Side-chain substitutions in a nanobody directed at acylphosphatase

The target was an acylphosphatase from Bacteria candidate phyla, with the sequence: MAMAKARAIVRITGEVQGVGFRNFTVRKARPLGLSGYVQNLRDGSVRAEIEGERDQIEKLLEILKTEGPGQIENLEVIWSDYLDEFTGFGIQM

The starting nanobody, numbered sequentially along its chain, was: QVQLQESGGGLVQAGGSLRLSCAASGNPFDLNVMGWYRQAPGKEREFVAAISLSGFTKYADSVKGRFTISRDNAKNTVYLQMNSLKPEDTAVYYCASGGPRYWGQGTQVTVSS

All structures and changes in binding described here were predicted by computation, and none was measured.

The first mutant combined Phe29Gln and Val33Leu in the binder's CDR1 loop with Ser52Tyr in CDR2. Phe29 had rested against target Ile9, Val10, Arg11 and residues 76 to 78, Val33 had met target Arg7 and Leu83, and Ser52 had hydrogen-bonded to target Glu85. The model expected binding to fall sharply, so the starting design remained the current lead. No reliable complex emerged, and the three substitutions could not be judged separately.

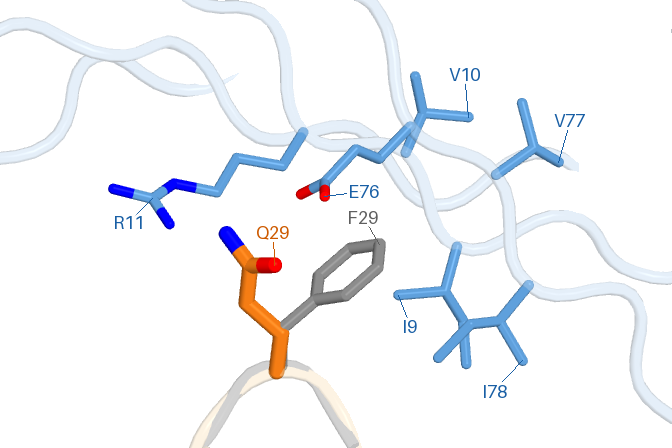
Phe29Gln laid onto the earlier pose near target Ile9, Arg11 and Ile78, with the old side chain gray, the new one orange and target residues blue. Each close-up shows one of several predicted models, with close polar atoms joined by dashes; some don't hold up in repeat predictions, and the text doesn't count them.

The next mutant paired Phe29Val with Lys58Arg in CDR2, where the lysine had lain against target Leu83 and hydrogen-bonded to the backbone of target Tyr82. Its predicted association with the target was weaker than that of the current lead. The binder adopted a different pose, in which Val29 had no lasting contact and Arg58 formed a salt bridge with target Glu49 near the like-charged Arg7. Valine was perhaps too short to replace the ring.

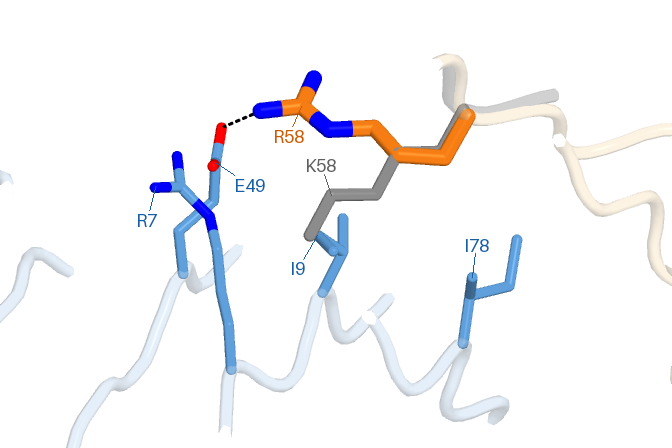
Lys58Arg among target Arg7, Ile9, Glu49 and Ile78, with the old binder laid onto the new pose.

Phe29Trp enlarged the ring lying on target Ile9, while Phe56Ser removed a CDR2 ring that had covered target Leu83, Asp84 and Glu85. With both substitutions, the complex was predicted to be much less stable. The binder could not be placed with confidence, leaving crowding at position 29 and lost packing at 56 as possible causes.

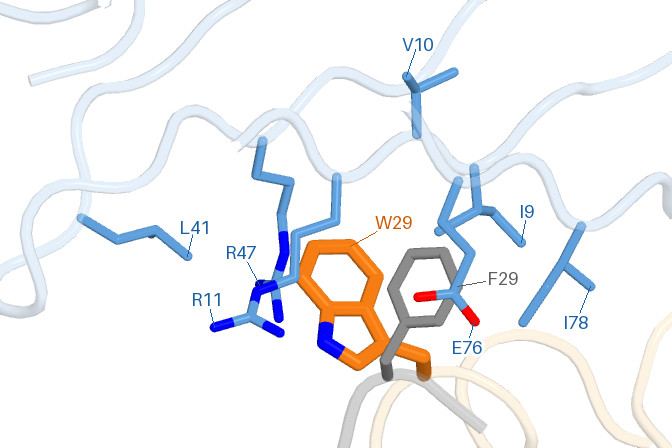
Phe29Trp beside target Ile9, Arg11, Arg47 and Ile78.

Asp30Trp in CDR1, Ser52Gln, and Gly99Arg in CDR3 came next. Asp30 had only grazed target Ile78, Gly99 had brushed target residues 78 to 81, and Ser52 had bonded to target Glu85. The mutant was predicted to be far less able to bind. In an altered pose, Trp30 reached target Tyr37, Phe86 and Gln92, and Gln52 lay against target Asp84 without the Glu85 bond. Arg99 paired with target Glu49 but approached Arg7 and Arg47, whose positive charges may have offset that attraction.

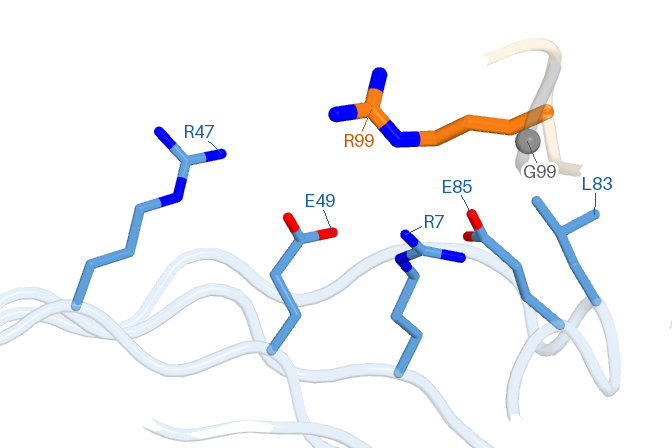
Gly99Arg among target Arg7, Arg47 and Glu49, with the old binder laid onto the new pose.

Ser52Tyr and Phe56Tyr altered two CDR2 residues that had both contacted target Glu85. This mutant was dropped, with much poorer predicted binding. Its orientation on the target was uncertain, although a bulky ring would plausibly struggle to reproduce serine's short-range hydrogen bond.

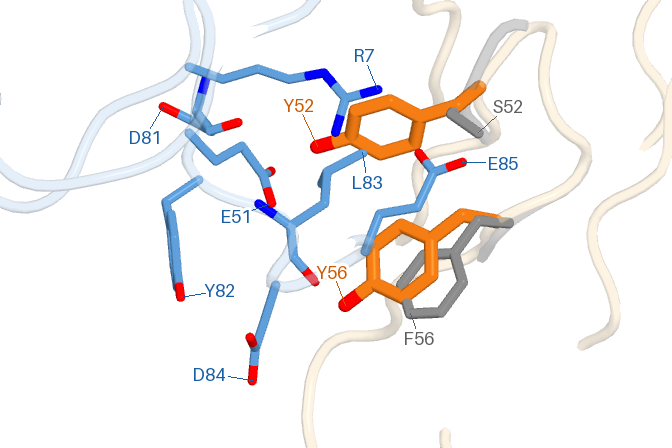
Ser52Tyr and Phe56Tyr laid onto the earlier pose near target Leu83, Asp84 and Glu85.

Gly99Met and Arg101Val changed CDR3 residues that had made only glancing contact around target Ile78. Here the substitutions lowered predicted binding. Met99 lay against target Trp79 and Ser80 and formed a backbone hydrogen bond with Trp79, while Val101 made no consistent contact. These mostly added contacts did not explain the decline.

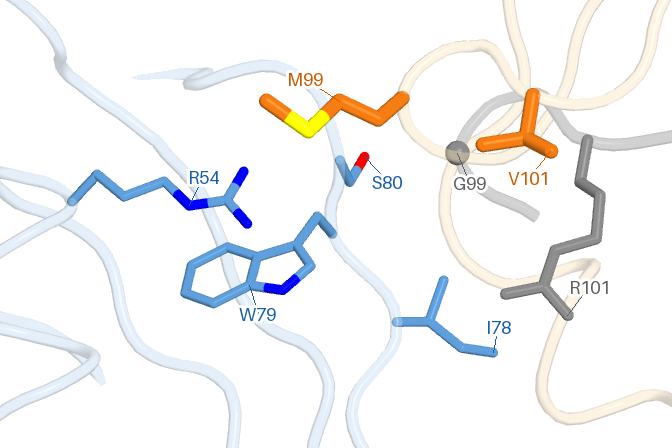
Gly99Met and Arg101Val near target Ile78, Trp79 and Ser80.

Phe29Leu was combined with Gly98Asn and Gly99Asp, replacing the ring on target Ile9 and two CDR3 glycines that had skimmed target Ile78. The model expected a steep fall in binding. Leu29 lost target Val10 and Val77, Asn98 met target Ile78, and Asp99 bonded to the backbone of target Trp79 but sat near Asp81. Reduced packing and repulsion between the aspartates may both have contributed.

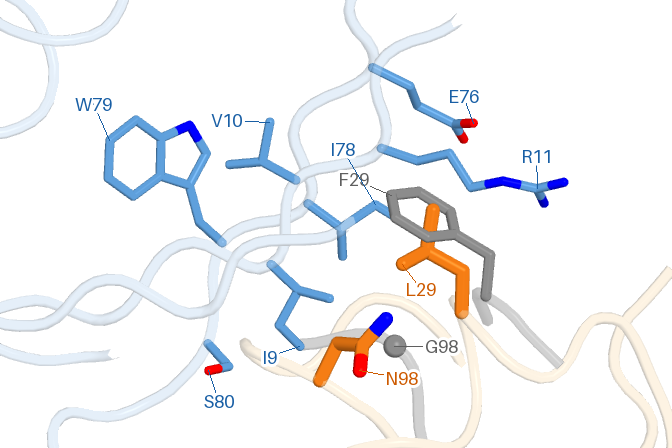
Phe29Leu and Gly98Asn near target Ile9, Arg11 and Ile78.

Another mutant carried Phe29Tyr and Asn32Ile in CDR1, where both residues had touched target Ile9, and Leu53Asn in CDR2, where leucine had grazed target Arg47 and Glu49. Its predicted association was stronger, and it became the current lead with all three substitutions. Tyr29 lay against target Ile9, Arg11, Ile78 and now Arg47, Ile32 stayed on Ile9, and Asn53 remained peripheral. Binder Arg101 also gained a hydrogen bond to the backbone of target Trp79. Keeping the ring while placing a nonpolar side chain against Ile9 probably suited this face, though no substitution was isolated.

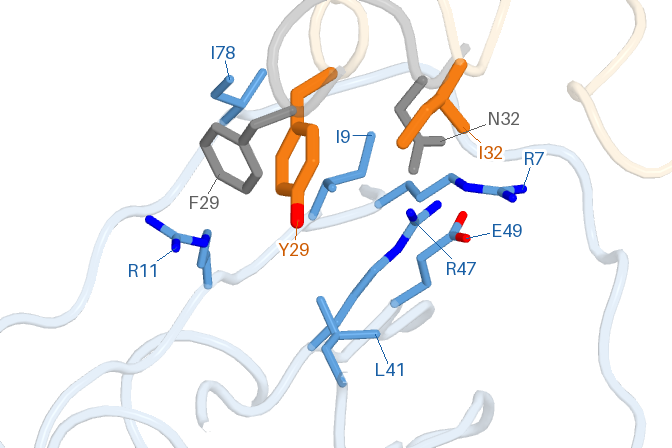
Phe29Tyr and Asn32Ile near target Ile9, Arg11, Arg47 and Ile78.

Tyr29Phe, Val33Gly and Phe56Tyr were then introduced together. Tyr29 had reached target Arg47, Val33 had contacted target Arg7, Asp81 and Leu83, and Phe56 had covered target residues 83 to 85. The resulting complex was expected to be much less stable. No dependable pose was obtained, but glycine would presumably have left a gap where valine had packed.

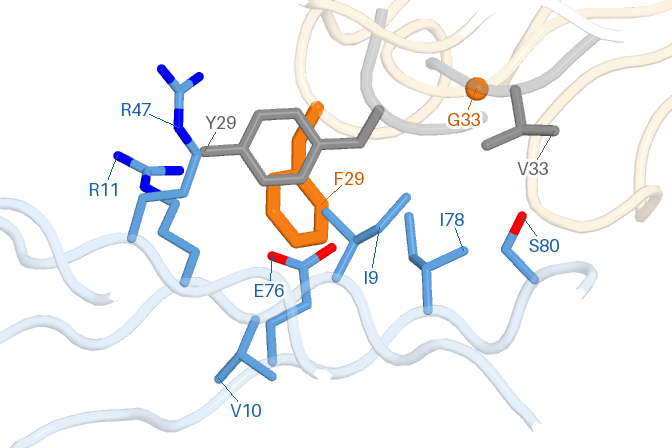
Tyr29Phe and Val33Gly near target Ile9, Arg47, Ile78 and Ser80.

Ile32Tyr changed a residue lying on target Ile9, and Pro100His a CDR3 residue at the edge of target Asp81. The pair was predicted to leave the binder better able to bind, and both passed into the current lead. Tyr32 extended from Ile9 to target Glu49 and Arg47, hydrogen-bonding to the latter. His100 formed a hydrogen bond with Asp81, which proline cannot donate. Either bond may have outweighed the contact that binder Val33 lost with Asp81.

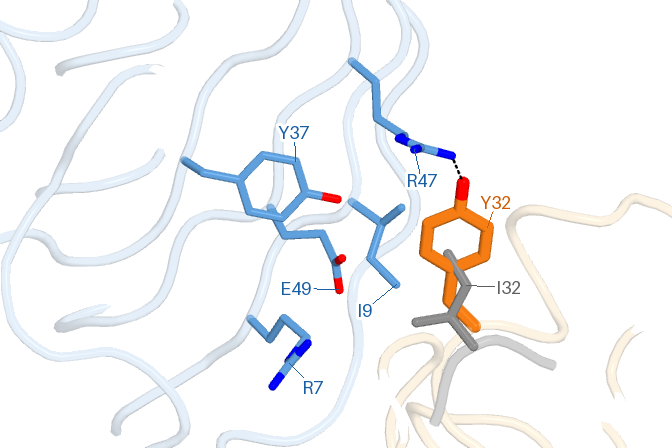
Ile32Tyr beside target Ile9, Arg47 and Glu49.

Val33Gly removed the side chain meeting target Arg7 and Leu83, while Ser54Glu replaced a CDR2 hydroxyl bonded to target Glu85. The mutant was set aside, its predicted binding being far worse. The pose changed, leaving Gly33 faintly in touch with target Val77 and Glu54 against target Glu76. Lost packing and repulsion from Glu85 could each have disfavored the earlier arrangement.

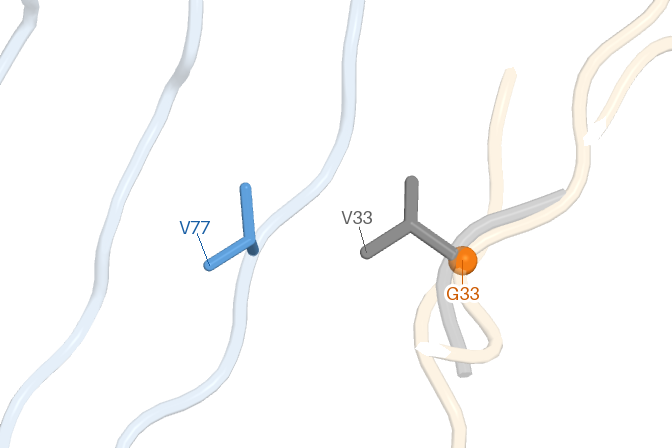
Val33Gly near target Val77, with the old binder laid onto the new pose.

Tyr32Gln and Ser54Asn exchanged residues that had hydrogen-bonded to target Arg47 and Glu85, respectively. Here predicted binding was greatly lowered. Asn54 kept the Glu85 bond, while Gln32 stayed on target Ile9 and bonded to Glu49 but lost Arg47. The bond to the backbone of target Trp79 shifted from binder Arg101 to Gly99. Since hydrogen bonding largely persisted, the loss of nonpolar surface at position 32 may have mattered more.

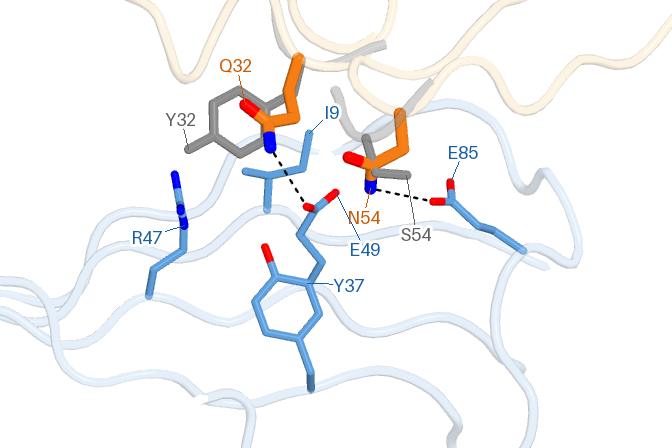
Tyr32Gln and Ser54Asn near target Ile9, Arg47, Glu49 and Glu85.

Tyr32Leu replaced the ring spanning target Ile9, Arg47 and Glu49, and Gly99Ser added a small side chain at the fringe of target residues 79 to 81. The model expected binding to rise, and both substitutions entered the current lead. Leu32 lay against Ile9 and Arg47, and binder Tyr29 now supplied the hydrogen bond to Arg47. Ser99 made little contact, but binder Gly98 and Lys58 gained bonds to target Ser80 and the Tyr82 backbone, respectively, while Arg101 lost its bond to target Trp79. The benefit may therefore have come from a better fit of neighboring residues.

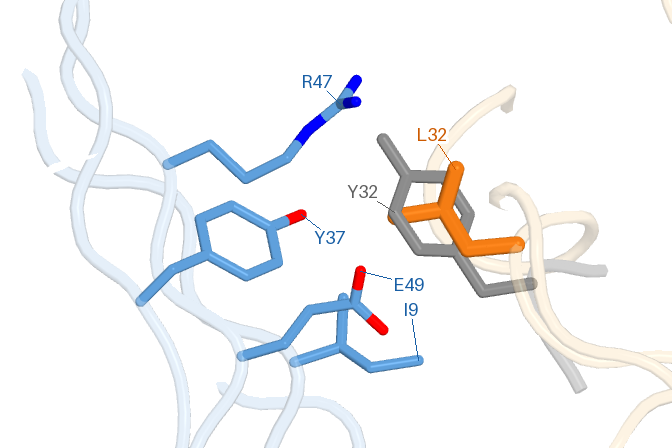
Tyr32Leu beside target Ile9, Arg47 and Glu49.

Ser54Thr and Phe56Leu modified the serine bonded to target Glu85 and the ring across target residues 83 to 85. The computed association was weaker than in the current lead. Thr54 preserved the hydrogen bond, and Leu56 kept Leu83 and Glu85 but lost Asp84, suggesting that a flat ring covered this loop more fully.

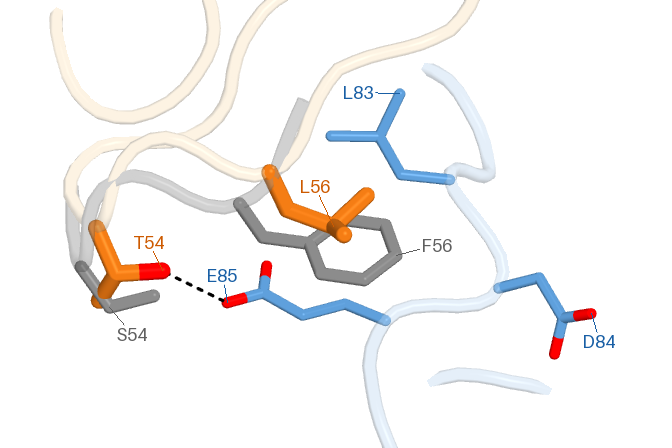
Phe56Leu and Ser54Thr beside target Leu83, Asp84 and Glu85.

Ser52Ile removed a hydroxyl bonded to target Glu85, and Gly98Met added bulk where the binder's backbone had hydrogen-bonded to target Ser80 and Asp81. With these substitutions, the complex was predicted to be far less stable. No consistent placement was found. Isoleucine could not have supplied the side-chain bond, and methionine may have obstructed the close approach of the backbone.

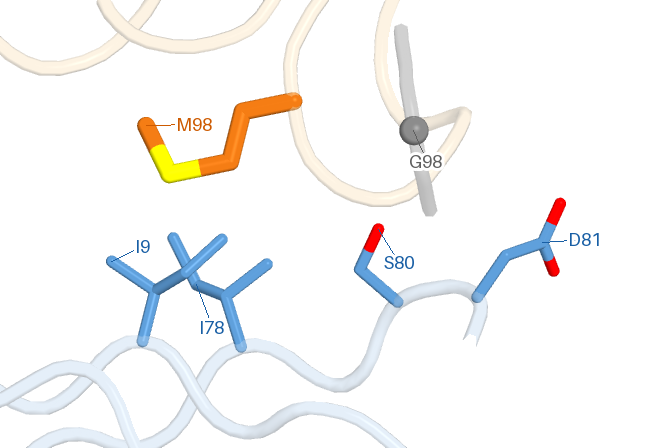
Gly98Met near target Ile78, Ser80 and Asp81.

Tyr29Arg was accompanied by Ala50Ser in CDR2 and Arg101Glu. Tyr29 had covered target residues 9 to 11 and bonded to Arg47, whereas Ala50 and Arg101 had merely brushed target Leu83 and Ile78, respectively. The mutant was predicted to be much less able to bind. Ser50 stayed marginal, and neither Arg29 nor Glu101 held any contact. A positive charge was probably unwelcome between target Arg11 and Arg47.

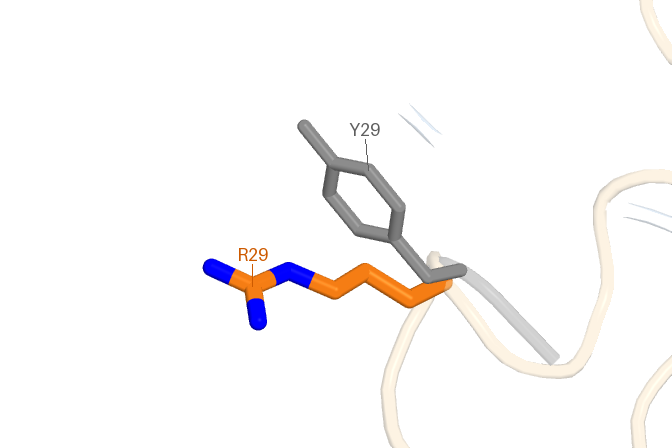
Tyr29Arg, with the old binder laid onto the new pose and no target residue near enough to be drawn.

Tyr29Phe, Phe56Trp and Ser99Asn altered, in turn, the residue bonded to target Arg47, the ring over target residues 83 to 85, and a light contact near target Trp79. This mutant was dropped for much weaker predicted binding. Phe29 lacked any persistent contact, Trp56 retained only target Glu85, and Asn99 remained peripheral. Binder Leu32 lost target Arg47, and Gly98 and His100 lost contacts with target Asp81, suggesting a general loosening.

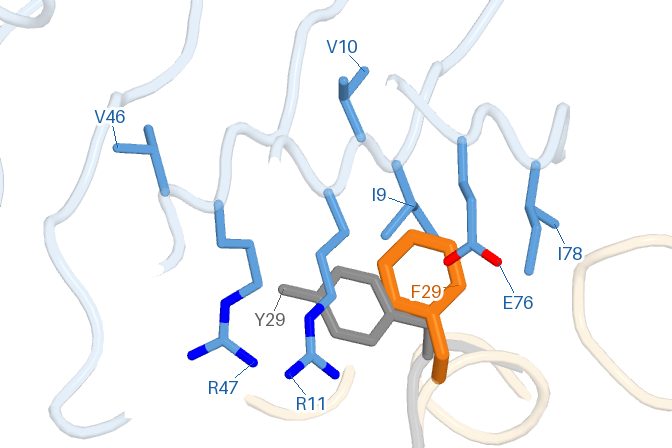
Tyr29Phe near target Ile9, Arg11 and Arg47.

Asp30Thr, Val33Ile and Ser52Gly changed a slight contact with target Ile78, the packing on target Arg7 and Leu83, and a hydrogen bond to target Glu85. Here the substitutions lowered predicted binding severely. Thr30 stayed marginal, and Ile33 additionally reached target Ile9 and Ser80. Gly52 lost the Glu85 bond, however, and binder Lys58 lost its bond to target Tyr82. The extra packing apparently could not compensate, or itself displaced CDR2.

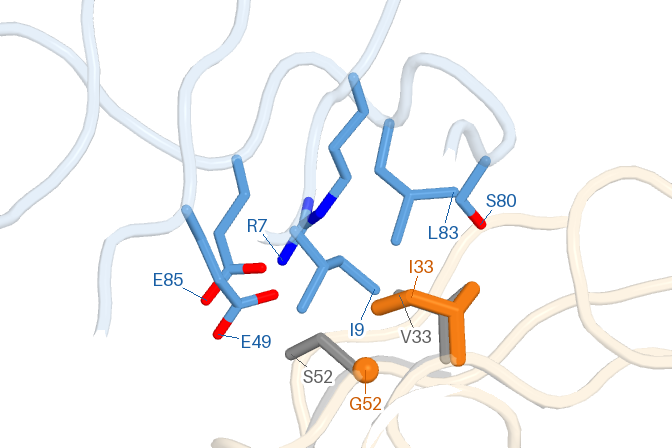
Val33Ile and Ser52Gly near target Arg7, Ile9, Leu83 and Glu85.

Tyr29Phe and Leu32Pro replaced two CDR1 residues that had both contacted target Ile9 and Arg47. The model expected binding to fall sharply. Phe29 still covered target residues 9 to 11 and reached Glu76 and Ile78, while Pro32 touched only Ile9. Neither engaged Arg47, a likely cause of the decline, although proline may also have distorted the loop.

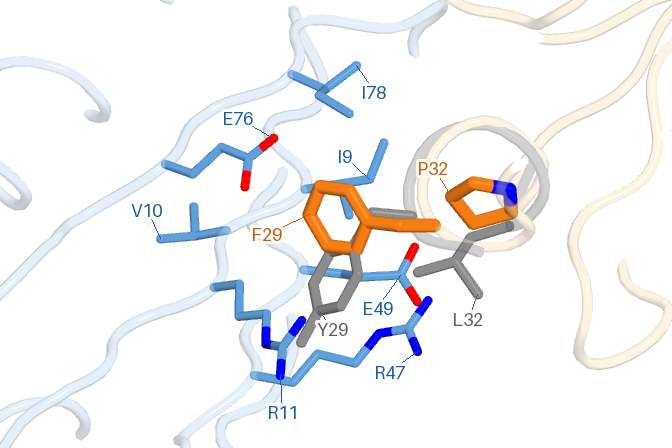
Tyr29Phe and Leu32Pro near target Ile9, Arg11 and Arg47.

The best design overall carried Phe29Tyr, Asn32Leu, Leu53Asn, Gly99Ser and Pro100His. It was predicted to bind far better than the starting nanobody, through a confidently modelled interface. Its sequence was: QVQLQESGGGLVQAGGSLRLSCAASGNPYDLLVMGWYRQAPGKEREFVAAISNSGFTKYADSVKGRFTISRDNAKNTVYLQMNSLKPEDTAVYYCASGSHRYWGQGTQVTVSS

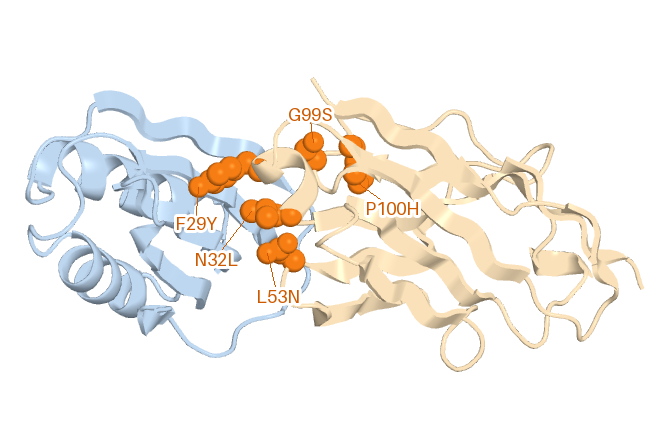
The final complex, with the target pale blue, the binder pale orange and side chains differing from the start shown as orange spheres.

Because substitutions were always made in groups, the preferences at individual positions remained inferences. On the target's strands, the predictions favored a tyrosine at binder position 29, with its ring over Ile9, Val10 and Arg11 and a hydrogen bond to Arg47. They also favored a substantial nonpolar side chain at 32, leucine in the best design, against Ile9 and Arg47, and a valine at 33 between target Arg7 and Leu83.

Along the target's acidic loop, the predictions favored serines at binder positions 52 and 54 bonding to Glu85, phenylalanine at 56 across residues 83 to 85, and lysine at 58 reaching the Tyr82 backbone. Glycine at binder position 98 appeared to allow backbone bonds to target Ser80 and Asp81, with a small residue at 99 beside it. Binder His100 and framework Tyr37 supplied further hydrogen bonds to Asp81.

The predictions disfavored arginine near the target's Arg7, Arg11 and Arg47, acidic side chains near its Asp81 or Glu85, and anything larger than serine at binder position 99. Every mutant that replaced binder Val33, Ser52 or Phe56 had poorer predicted binding, and additional contacts were not enough where they came with the loss of these anchors.